Q: The target is a DUF429 domain-containing protein from Actinomycetes, with this sequence: MTGAPSGPGPTPDEWRRQLLALVARGREAYGAEPVREALTEVLEELPSTDGVPDVLRPDRPVLGVDACPAGWVGVLLGPDGRPTVHVAGSIADLVALVRERAEPAVVAIDIPIGLPDSGPRRADGEARRQLVGKGSSVFPTLTRAAYEADTYELARAANLAATGGASSASAQAYALGAKVLEVDAWIRSGPGTEVIEVHPELSFARMAGSPVIARKKDPEGVLARREALRAHGLAAPAWFRGAGFGEDDLLDACAAAWSAARHDRGAGESFPAEPEVFGDGIPAAIRV

The starting minibinder is: RKPKNQVIEFFTPEEVEEAKKNPEKKEELLELVLELAAEESKEEAKKAFEEILNASPGEEKEVVDKDGKIKLTLDKNEDGSIQVTRPRYED

The two are predicted to dock like this:
Amino acid sequence: MTGAPSGPGPTPDEWRRQLLALVARGREAYGAEPVREALTEVLEELPSTDGVPDVLRPDRPVLGVDACPAGWVGVLLGPDGRPTVHVAGSIADLVALVRERAEPAVVAIDIPIGLPDSGPRRADGEARRQLVGKGSSVFPTLTRAAYEADTYELARAANLAATGGASSASAQAYALGAKVLEVDAWIRSGPGTEVIEVHPELSFARMAGSPVIARKKDPEGVLARREALRAHGLAAPAWFRGAGFGEDDLLDACAAAWSAARHDRGAGESFPAEPEVFGDGIPAAIRV
Amino acid sequence: RKPKNQVIEFFTPEEVEEAKKNPEKKEELLELVLELAAEESKEEAKKAFEEILNASPGEEKEVVDKDGKIKLTLDKNEDGSIQVTRPRYED
Repeated sequence: MTGAPSGPGPTPDEWRRQLLALVARGREAYGAEPVREALTEVLEELPSTDGVPDVLRPDRPVLGVDACPAGWVGVLLGPDGRPTVHVAGSIADLVALVRERAEPAVVAIDIPIGLPDSGPRRADGEARRQLVGKGSSVFPTLTRAAYEADTYELARAANLAATGGASSASAQAYALGAKVLEVDAWIRSGPGTEVIEVHPELSFARMAGSPVIARKKDPEGVLARREALRAHGLAAPAWFRGAGFGEDDLLDACAAAWSAARHDRGAGESFPAEPEVFGDGIPAAIRV
Repeated sequence: RKPKNQVIEFFTPEEVEEAKKNPEKKEELLELVLELAAEESKEEAKKAFEEILNASPGEEKEVVDKDGKIKLTLDKNEDGSIQVTRPRYED
């Protein structure tokens, strides 16, 4: 038969044979009755019709960005519906690399933008409240003084002083400081494009209709996030492989790109609705 | 030398199957491959694309320069999709 579908994995006939082989092994291992019960449950959970969403085609190119071991990974989406993945050592180099292909209208980055001088950002608290059951994924942003400190011990002291004793600094938040300050410097230099802060778990929550409780390093969590992306026209980017980024980094960059597209078409949300502006003059809000 | 920047293009299983049957689709995908390739590597990139288009899942084709450095990698994935990677380069 010509025209048989090709997708991730086998043809439908090959898939059927693999399913039958799995059932036969299960029957041998557990007996027919447990296997029959499991298959009945699978059939009851199948949708009655199969909807395949159209590929996401933003009107203008948008870039979703996440940190990764190589520096930054970016997912570029555009009107042609053909996502590409870009990797570079700095945010400026990443956007320059992207510009060889397209001018992004929005760059969405999973990193704090708009650094507070003295207190917590409203963005962090408001985003956390959107993530019932997953609120711990939204870490408080350190003060500018803490990020700029030369050592972790100095950062802790600086954050305590700046917040009036209310907050120290986690080593994990301070460890991101080089990337936070890199983006801060890049924004201050005039990036030539609109830059927004996103939180991928919030992006996934909006795609899925509720926070994705399963951890993104667990197989169930990977599947849930891939399904959220697939339902919103981003199936292909979840399969990219490359050097210097992990699967979780790529999934997060895809979610950021989804939020960038939503923002660019005017359908996005902002937390807070009116961004805070601190001494640096940079508006601080998490968008989705 | 080791690449610093990486660009990755992805062709869906549906696009790959259409390209096998439709010369216009094949040319469209080839143009995307050639946009990633260095000028001196474009003939080898075209050959690699034609080979990977009809390859079995799991196969890989590499485009190397005269010094043995990889300029482009084309992978046939298990689902029949193709990934084209321009490896990271030092600036």

A: Every structure here, and every gain, loss or tie, is a computed estimate rather than a measurement.

Q: The first mutant changes the binder's glutamine 6 to glutamate and leucine 32 to phenylalanine. Gln6, on the first strand, pairs backbones with target Val87 and hydrogen-bonds to the backbone of target Ala243. Leu32, on the second helix, rests against target Arg82. What happens?

A: Predicted affinity falls sharply, and no reliable pose emerges. A new charge beside the paired strands may be costly, but either edit could be responsible. The starting design remains the parent, the one that receives further edits.

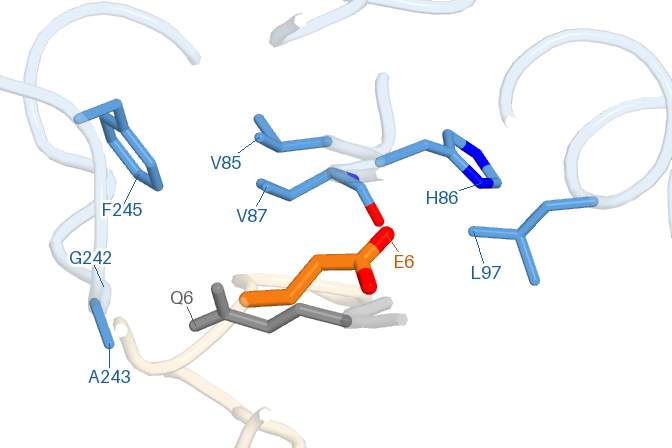
Glutamine 6 (gray) to glutamate (orange), overlaid on the parent's pose, with target residues including Val87 and Ala243 in blue. Throughout, dashed lines are the polar contacts of just the one model drawn; the text counts only contacts that most of the models share.

Q: What about lysine 4 to phenylalanine with phenylalanine 10 to aspartate? Lys4 grazes target Val87 and Ala88. Phe10 lies against target Trp239 and Phe240, and its backbone hydrogen-bonds to target Arg82.

A: This mutant ranks far lower and cannot be placed with confidence. Aspartate is probably a poor substitute against aromatic rings, though its effect is not isolated.

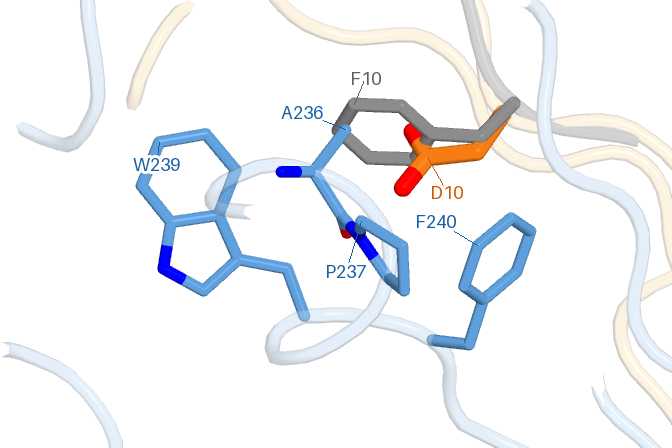
Phenylalanine 10 to aspartate, overlaid on the parent's pose near target Trp239 and Phe240.

Q: And glutamate 28 to leucine with aspartate 75 to lysine? Glu28, on the second helix, forms a salt bridge with target Arg82, while Asp75, on the third strand, brushes target Arg241.

A: Predicted binding is weaker. Neither new residue keeps a steady contact, although binder Phe11 now meets target Arg82. Both edits remove a negative charge near an arginine, which plausibly explains the loss.

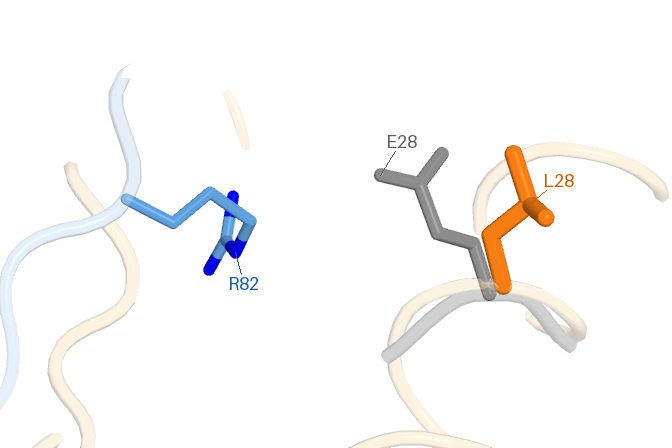
Glutamate 28 to leucine, with target Arg82.

Q: How do asparagine 5 to isoleucine and glutamine 6 to leucine fare? Asn5 sits against target Ala88, and Gln6 links target Val87 and Ala243.

A: They underperform badly in silico. Ile5 touches target Leu97. Leu6 keeps the backbone pairing but loses the bond to target Ala243, and binder Gln83 lets go of target Arg241. A looser hold on that loop may contribute.

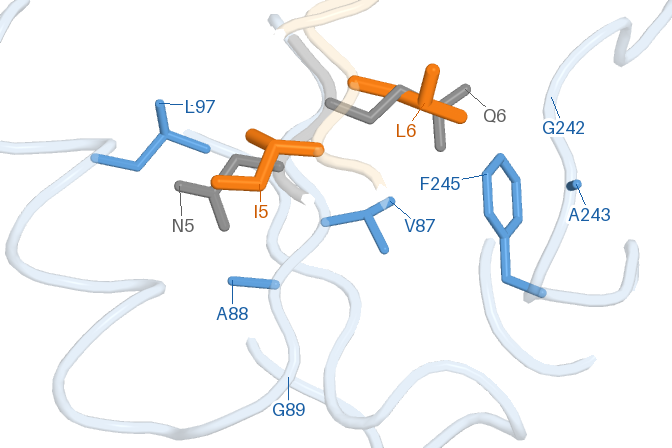
Glutamine 6 to leucine and asparagine 5 to isoleucine, with target Val87, Leu97 and Ala243.

Q: Next come proline 3 to isoleucine, asparagine 54 to glutamate and aspartate 75 to phenylalanine. Pro3, in a loop, and Asn54, on the third helix, have no steady target contact; Asp75 just reaches target Arg241.

A: Predicted affinity rises greatly, and all three edits pass into the new parent. Only Phe75 gains a contact, lying against target Arg241. An aromatic ring suits arginine's flat charged group, so this is a plausible cause, but the other edits may also help.

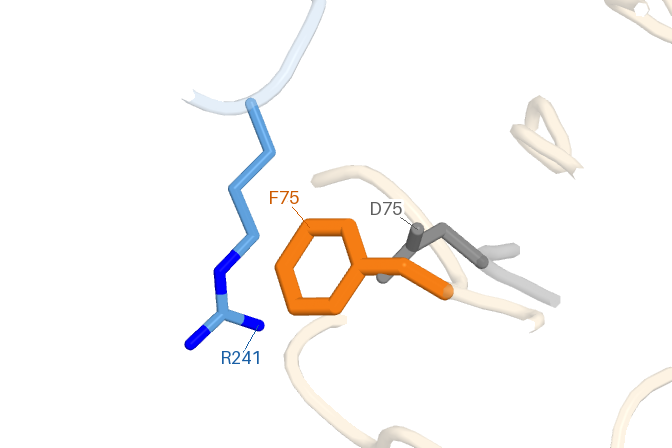
Aspartate 75 to phenylalanine, with target Arg241.

Q: On that parent, what do leucine 36 to tyrosine and glutamate 60 to tyrosine do? Leu36 skims target Arg101, and Glu60, on the second strand, forms a salt bridge with target Arg241.

A: The mutant ranks much lower. Tyr36 leans on target Arg101 and hydrogen-bonds to it, while Tyr60 holds no lasting contact. The lost bridge may outweigh that gain, or the rings may fit the binder's fold poorly.

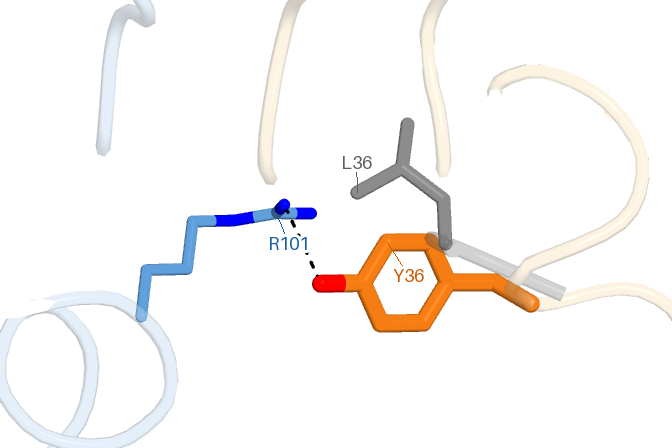
Leucine 36 to tyrosine, with target Arg101.

Q: Consider lysine 4 to serine, glutamate 78 to glutamine and arginine 86 to tryptophan. Lys4 lightly touches target Val87 through Gly89, and Glu78, in a loop, meets target Trp239. Arg86, on the fourth strand, pairs its charge with target Glu100.

A: Predicted affinity decreases. None of the replacements engages the target steadily, though binder Arg88 now rests on target Leu97. The missing charge pair is one likely contributor.

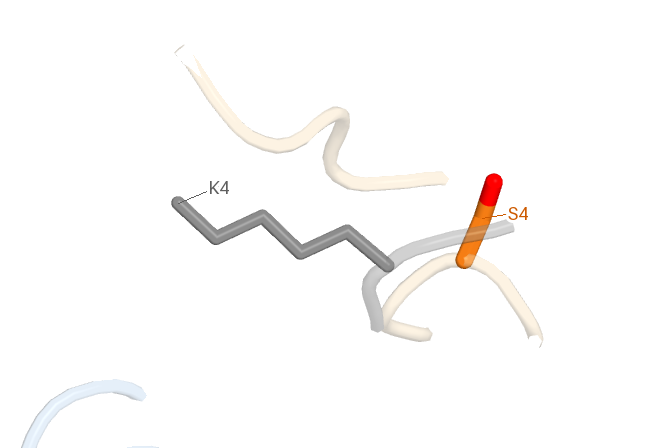
Lysine 4 to serine, with no target residue near enough to draw.

Q: What of lysine 4 to arginine, glutamate 35 to arginine and arginine 88 to glycine? Lys4 has those same light contacts, Glu35 grazes target Arg101, and Arg88 forms a salt bridge with target Glu100.

A: Predicted binding is much weaker, and the pose shifts. Arg4 gains a salt bridge with target Asp93, but Arg35 brings positive charge close to target Arg101, and Gly88 loses the bridge. Repulsion and a more flexible strand could both hurt.

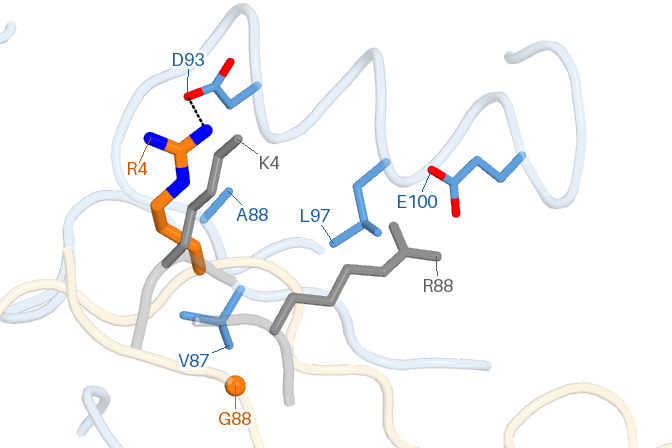
Lysine 4 to arginine and arginine 88 to glycine, with target Asp93 and Glu100.

Q: Suppose the edits are glutamine 6 to phenylalanine, phenylalanine 11 to glycine and leucine 29 to asparagine. Gln6 bonds to target Val87 and Ala243, while Phe11 and Leu29 only brush target Arg82.

A: There is a large fall in predicted affinity, with no dependable pose to explain it. Besides the change at position 6, removing two hydrophobic side chains might destabilize the binder itself.

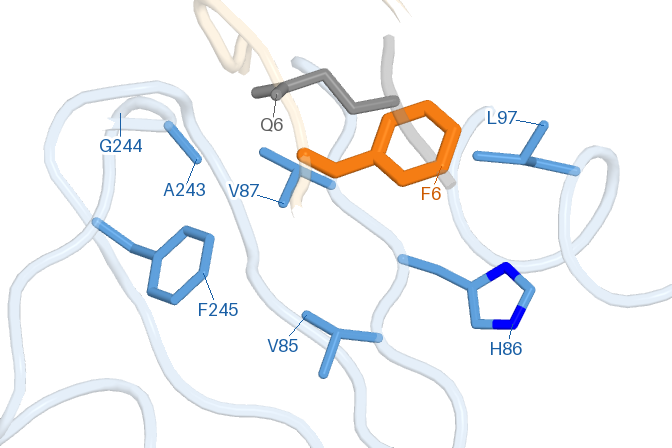
Glutamine 6 to phenylalanine, overlaid on the parent's pose near target Val87 and Ala243.

Q: How about isoleucine 8 to glutamate with glutamate 60 to aspartate? Ile8 pairs backbones with target Val85 and nestles against it and target Phe245. Glu60 bridges to target Arg241.

A: This ranks far below the parent, and its placement is uncertain. Putting a charge into a hydrophobic patch seems the likelier problem, though the shorter acid at position 60 could matter too.

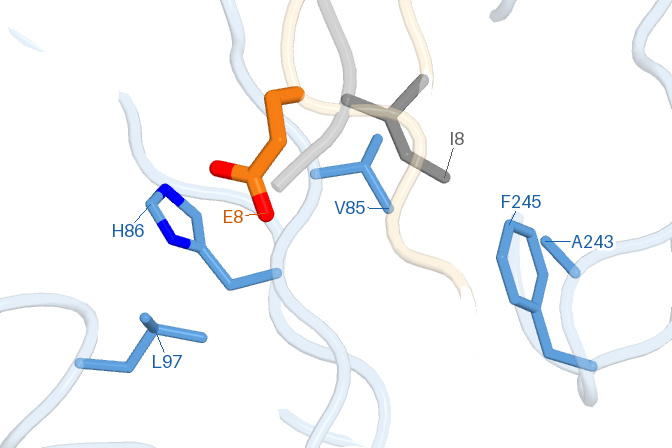
Isoleucine 8 to glutamate, overlaid on the parent's pose near target Val85 and Phe245.

Q: What follows from glutamine 6 to glutamate, glutamate 35 to lysine and arginine 86 to phenylalanine? Gln6 holds target Val87 and Ala243, Glu35 skims target Arg101, and Arg86 bridges to target Glu100.

A: Predicted affinity decreases steeply. Glu6 keeps the backbone pairing but not the bond to target Ala243, and the other two make no steady contact. Glutamate's side chain cannot donate a hydrogen bond as glutamine's can, which may compound the lost salt bridge.

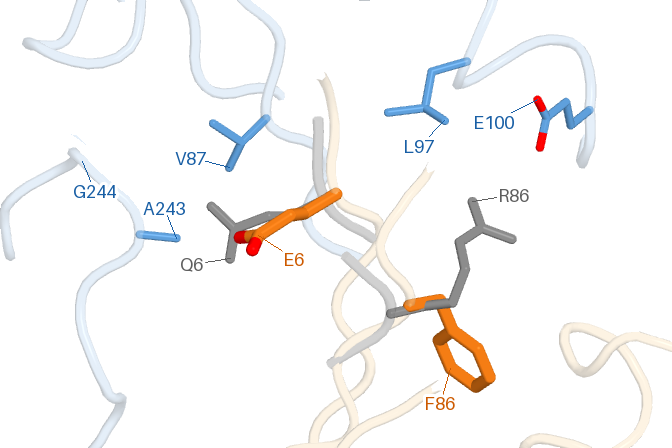
Glutamine 6 to glutamate and arginine 86 to phenylalanine, with target Val87, Glu100 and Ala243.

Q: And asparagine 5 to tyrosine, glutamine 6 to tyrosine and leucine 32 to histidine? On the target, Asn5 touches Ala88 and Leu97, Gln6 bonds to Val87 and Ala243, and Leu32 meets Arg82.

A: The mutant underperforms by a wide margin in silico. Yet those contacts all survive, Tyr6 adds packing against target Val87 and Phe245, and His32 adds a hydrogen bond to target Arg82. The contacts do not explain this result.

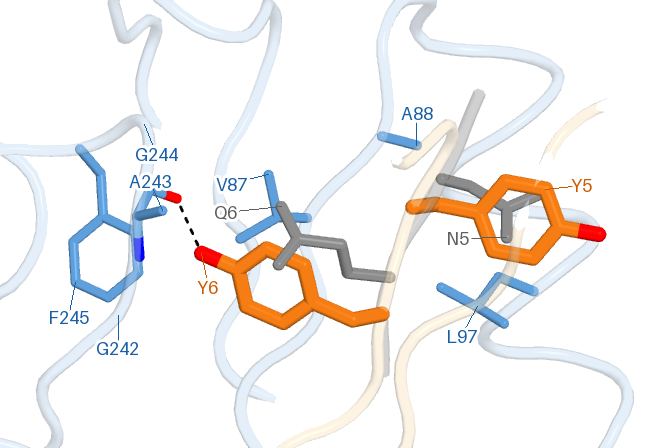
Glutamine 6 to tyrosine and asparagine 5 to tyrosine, with target Val87, Ala88, Leu97 and Phe245.

Q: Take phenylalanine 10 to methionine with proline 87 to glutamine. Phe10 contacts target Val85, Pro237 and Phe240, and its backbone bonds to target Arg82. Pro87, on the binder's fourth strand, has no steady target contact.

A: Predicted binding is stronger, so both edits join the parent. Met10 keeps only target Phe240, and Gln87 grazes target Ala243. Binder Gln6 and Ile8 gain packing on target Gly242 and Phe240 respectively, while binder Glu60 and Phe75 lose target Arg241. Flexible methionine may let the first strand settle, or removing proline may regularize the fourth; the effects cannot be separated.

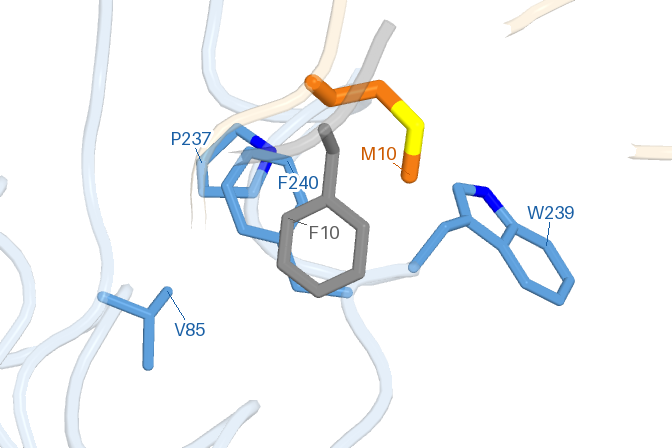
Phenylalanine 10 to methionine, with target Val85, Pro237 and Phe240.

Q: Now isoleucine 8 to alanine, glutamate 9 to proline and glutamine 83 to tryptophan? On the target, Ile8 packs among Val85, Phe240 and Phe245, Glu9 forms salt bridges with Arg82 and Arg101, and Gln83 hydrogen-bonds to the backbone of Arg241.

A: Predicted affinity falls. Ala8 retains only the backbone pairing, and Pro9 touches target Thr84 without the bridges. Trp83 finds target Pro237, Trp239 and Phe240, apparently too little to offset the losses.

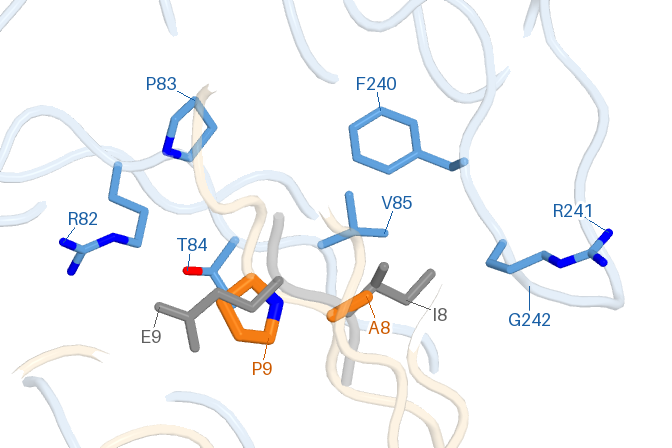
Isoleucine 8 to alanine and glutamate 9 to proline, with target Arg82, Thr84, Val85 and Phe240.

Q: What about isoleucine 8 to valine, glutamate 28 to aspartate and glutamine 87 to asparagine? Ile8 occupies that same hydrophobic patch, Glu28 bridges to target Arg82, and Gln87 brushes target Ala243.

A: The mutant ranks about level with the parent, which is kept. Val8 preserves the backbone pairing and contact with target Phe240, while Asp28 and Asn87 lose their contacts. This suggests that a smaller branched hydrophobe suffices and that the Glu28 bridge is dispensable here.

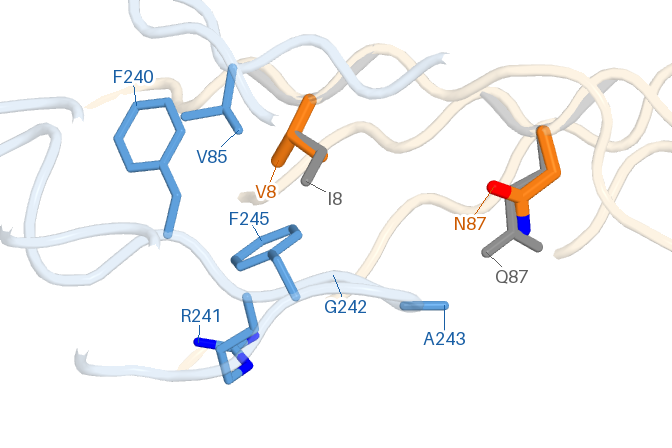
Isoleucine 8 to valine and glutamine 87 to asparagine, with target Val85, Phe240 and Ala243.

Q: And glutamate 9 to serine with leucine 32 to methionine? Glu9 touches target Thr84 and bridges to target Arg82 and Arg101, and Leu32 lies against that same Arg82.

A: Predicted affinity is essentially unchanged, and the parent stays. Ser9 makes only glancing contacts, Met32 still meets target Arg82, and binder Glu28 loses its bridge. The backbone of binder Met10 gains a hydrogen bond to Arg82, which may compensate, or those bridges may be worth little.

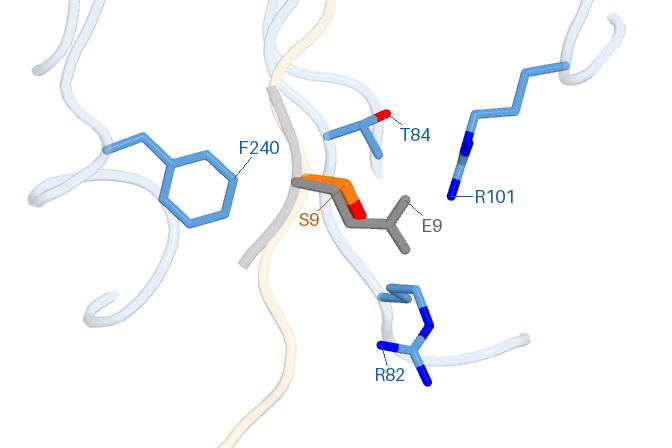
Glutamate 9 to serine, with target Arg82, Thr84, Arg101 and Phe240.

Q: Which design ranks highest overall?

A: The one carrying proline 3 to isoleucine, phenylalanine 10 to methionine, asparagine 54 to glutamate, aspartate 75 to phenylalanine and proline 87 to glutamine. It ranks far above the start and has a confidently predicted interface: RKIKNQVIEMFTPEEVEEAKKNPEKKEELLELVLELAAEESKEEAKKAFEEILEASPGEEKEVVDKDGKIKLTLFKNEDGSIQVTRQRYED

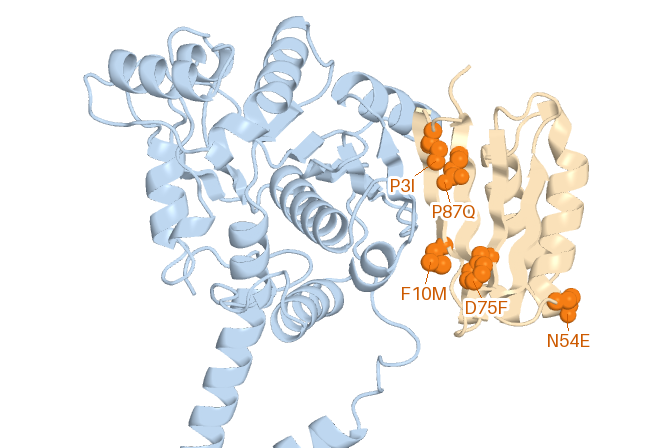
The final complex, with the target pale blue, the binder pale orange and side chains that differ from the start as orange spheres.

Q: What does this target want from a binder?

A: The predictions favor a strand whose positions 6 and 8 pair backbones with target Val87 and Val85, while binder Asn5 and Val7 cover target Leu97. They favor glutamine at 6: every mutant replacing it ranks far lower, though always alongside other edits. Position 8 suits isoleucine or valine, and position 10 a hydrophobe such as methionine, both against target Phe240.

Around that strand, the favored design keeps Gln83 on target Arg241, Arg86 opposite target Glu100, and a hydrophobe at 32 with acidic neighbors around target Arg82, although some of those salt bridges appear expendable. Phe75 accompanies the largest gain, but its contact does not persist. The predictions argue against acids at 6, 8 or 10, positive charge at 35 near target Arg101, and removing the arginines that face target Glu100.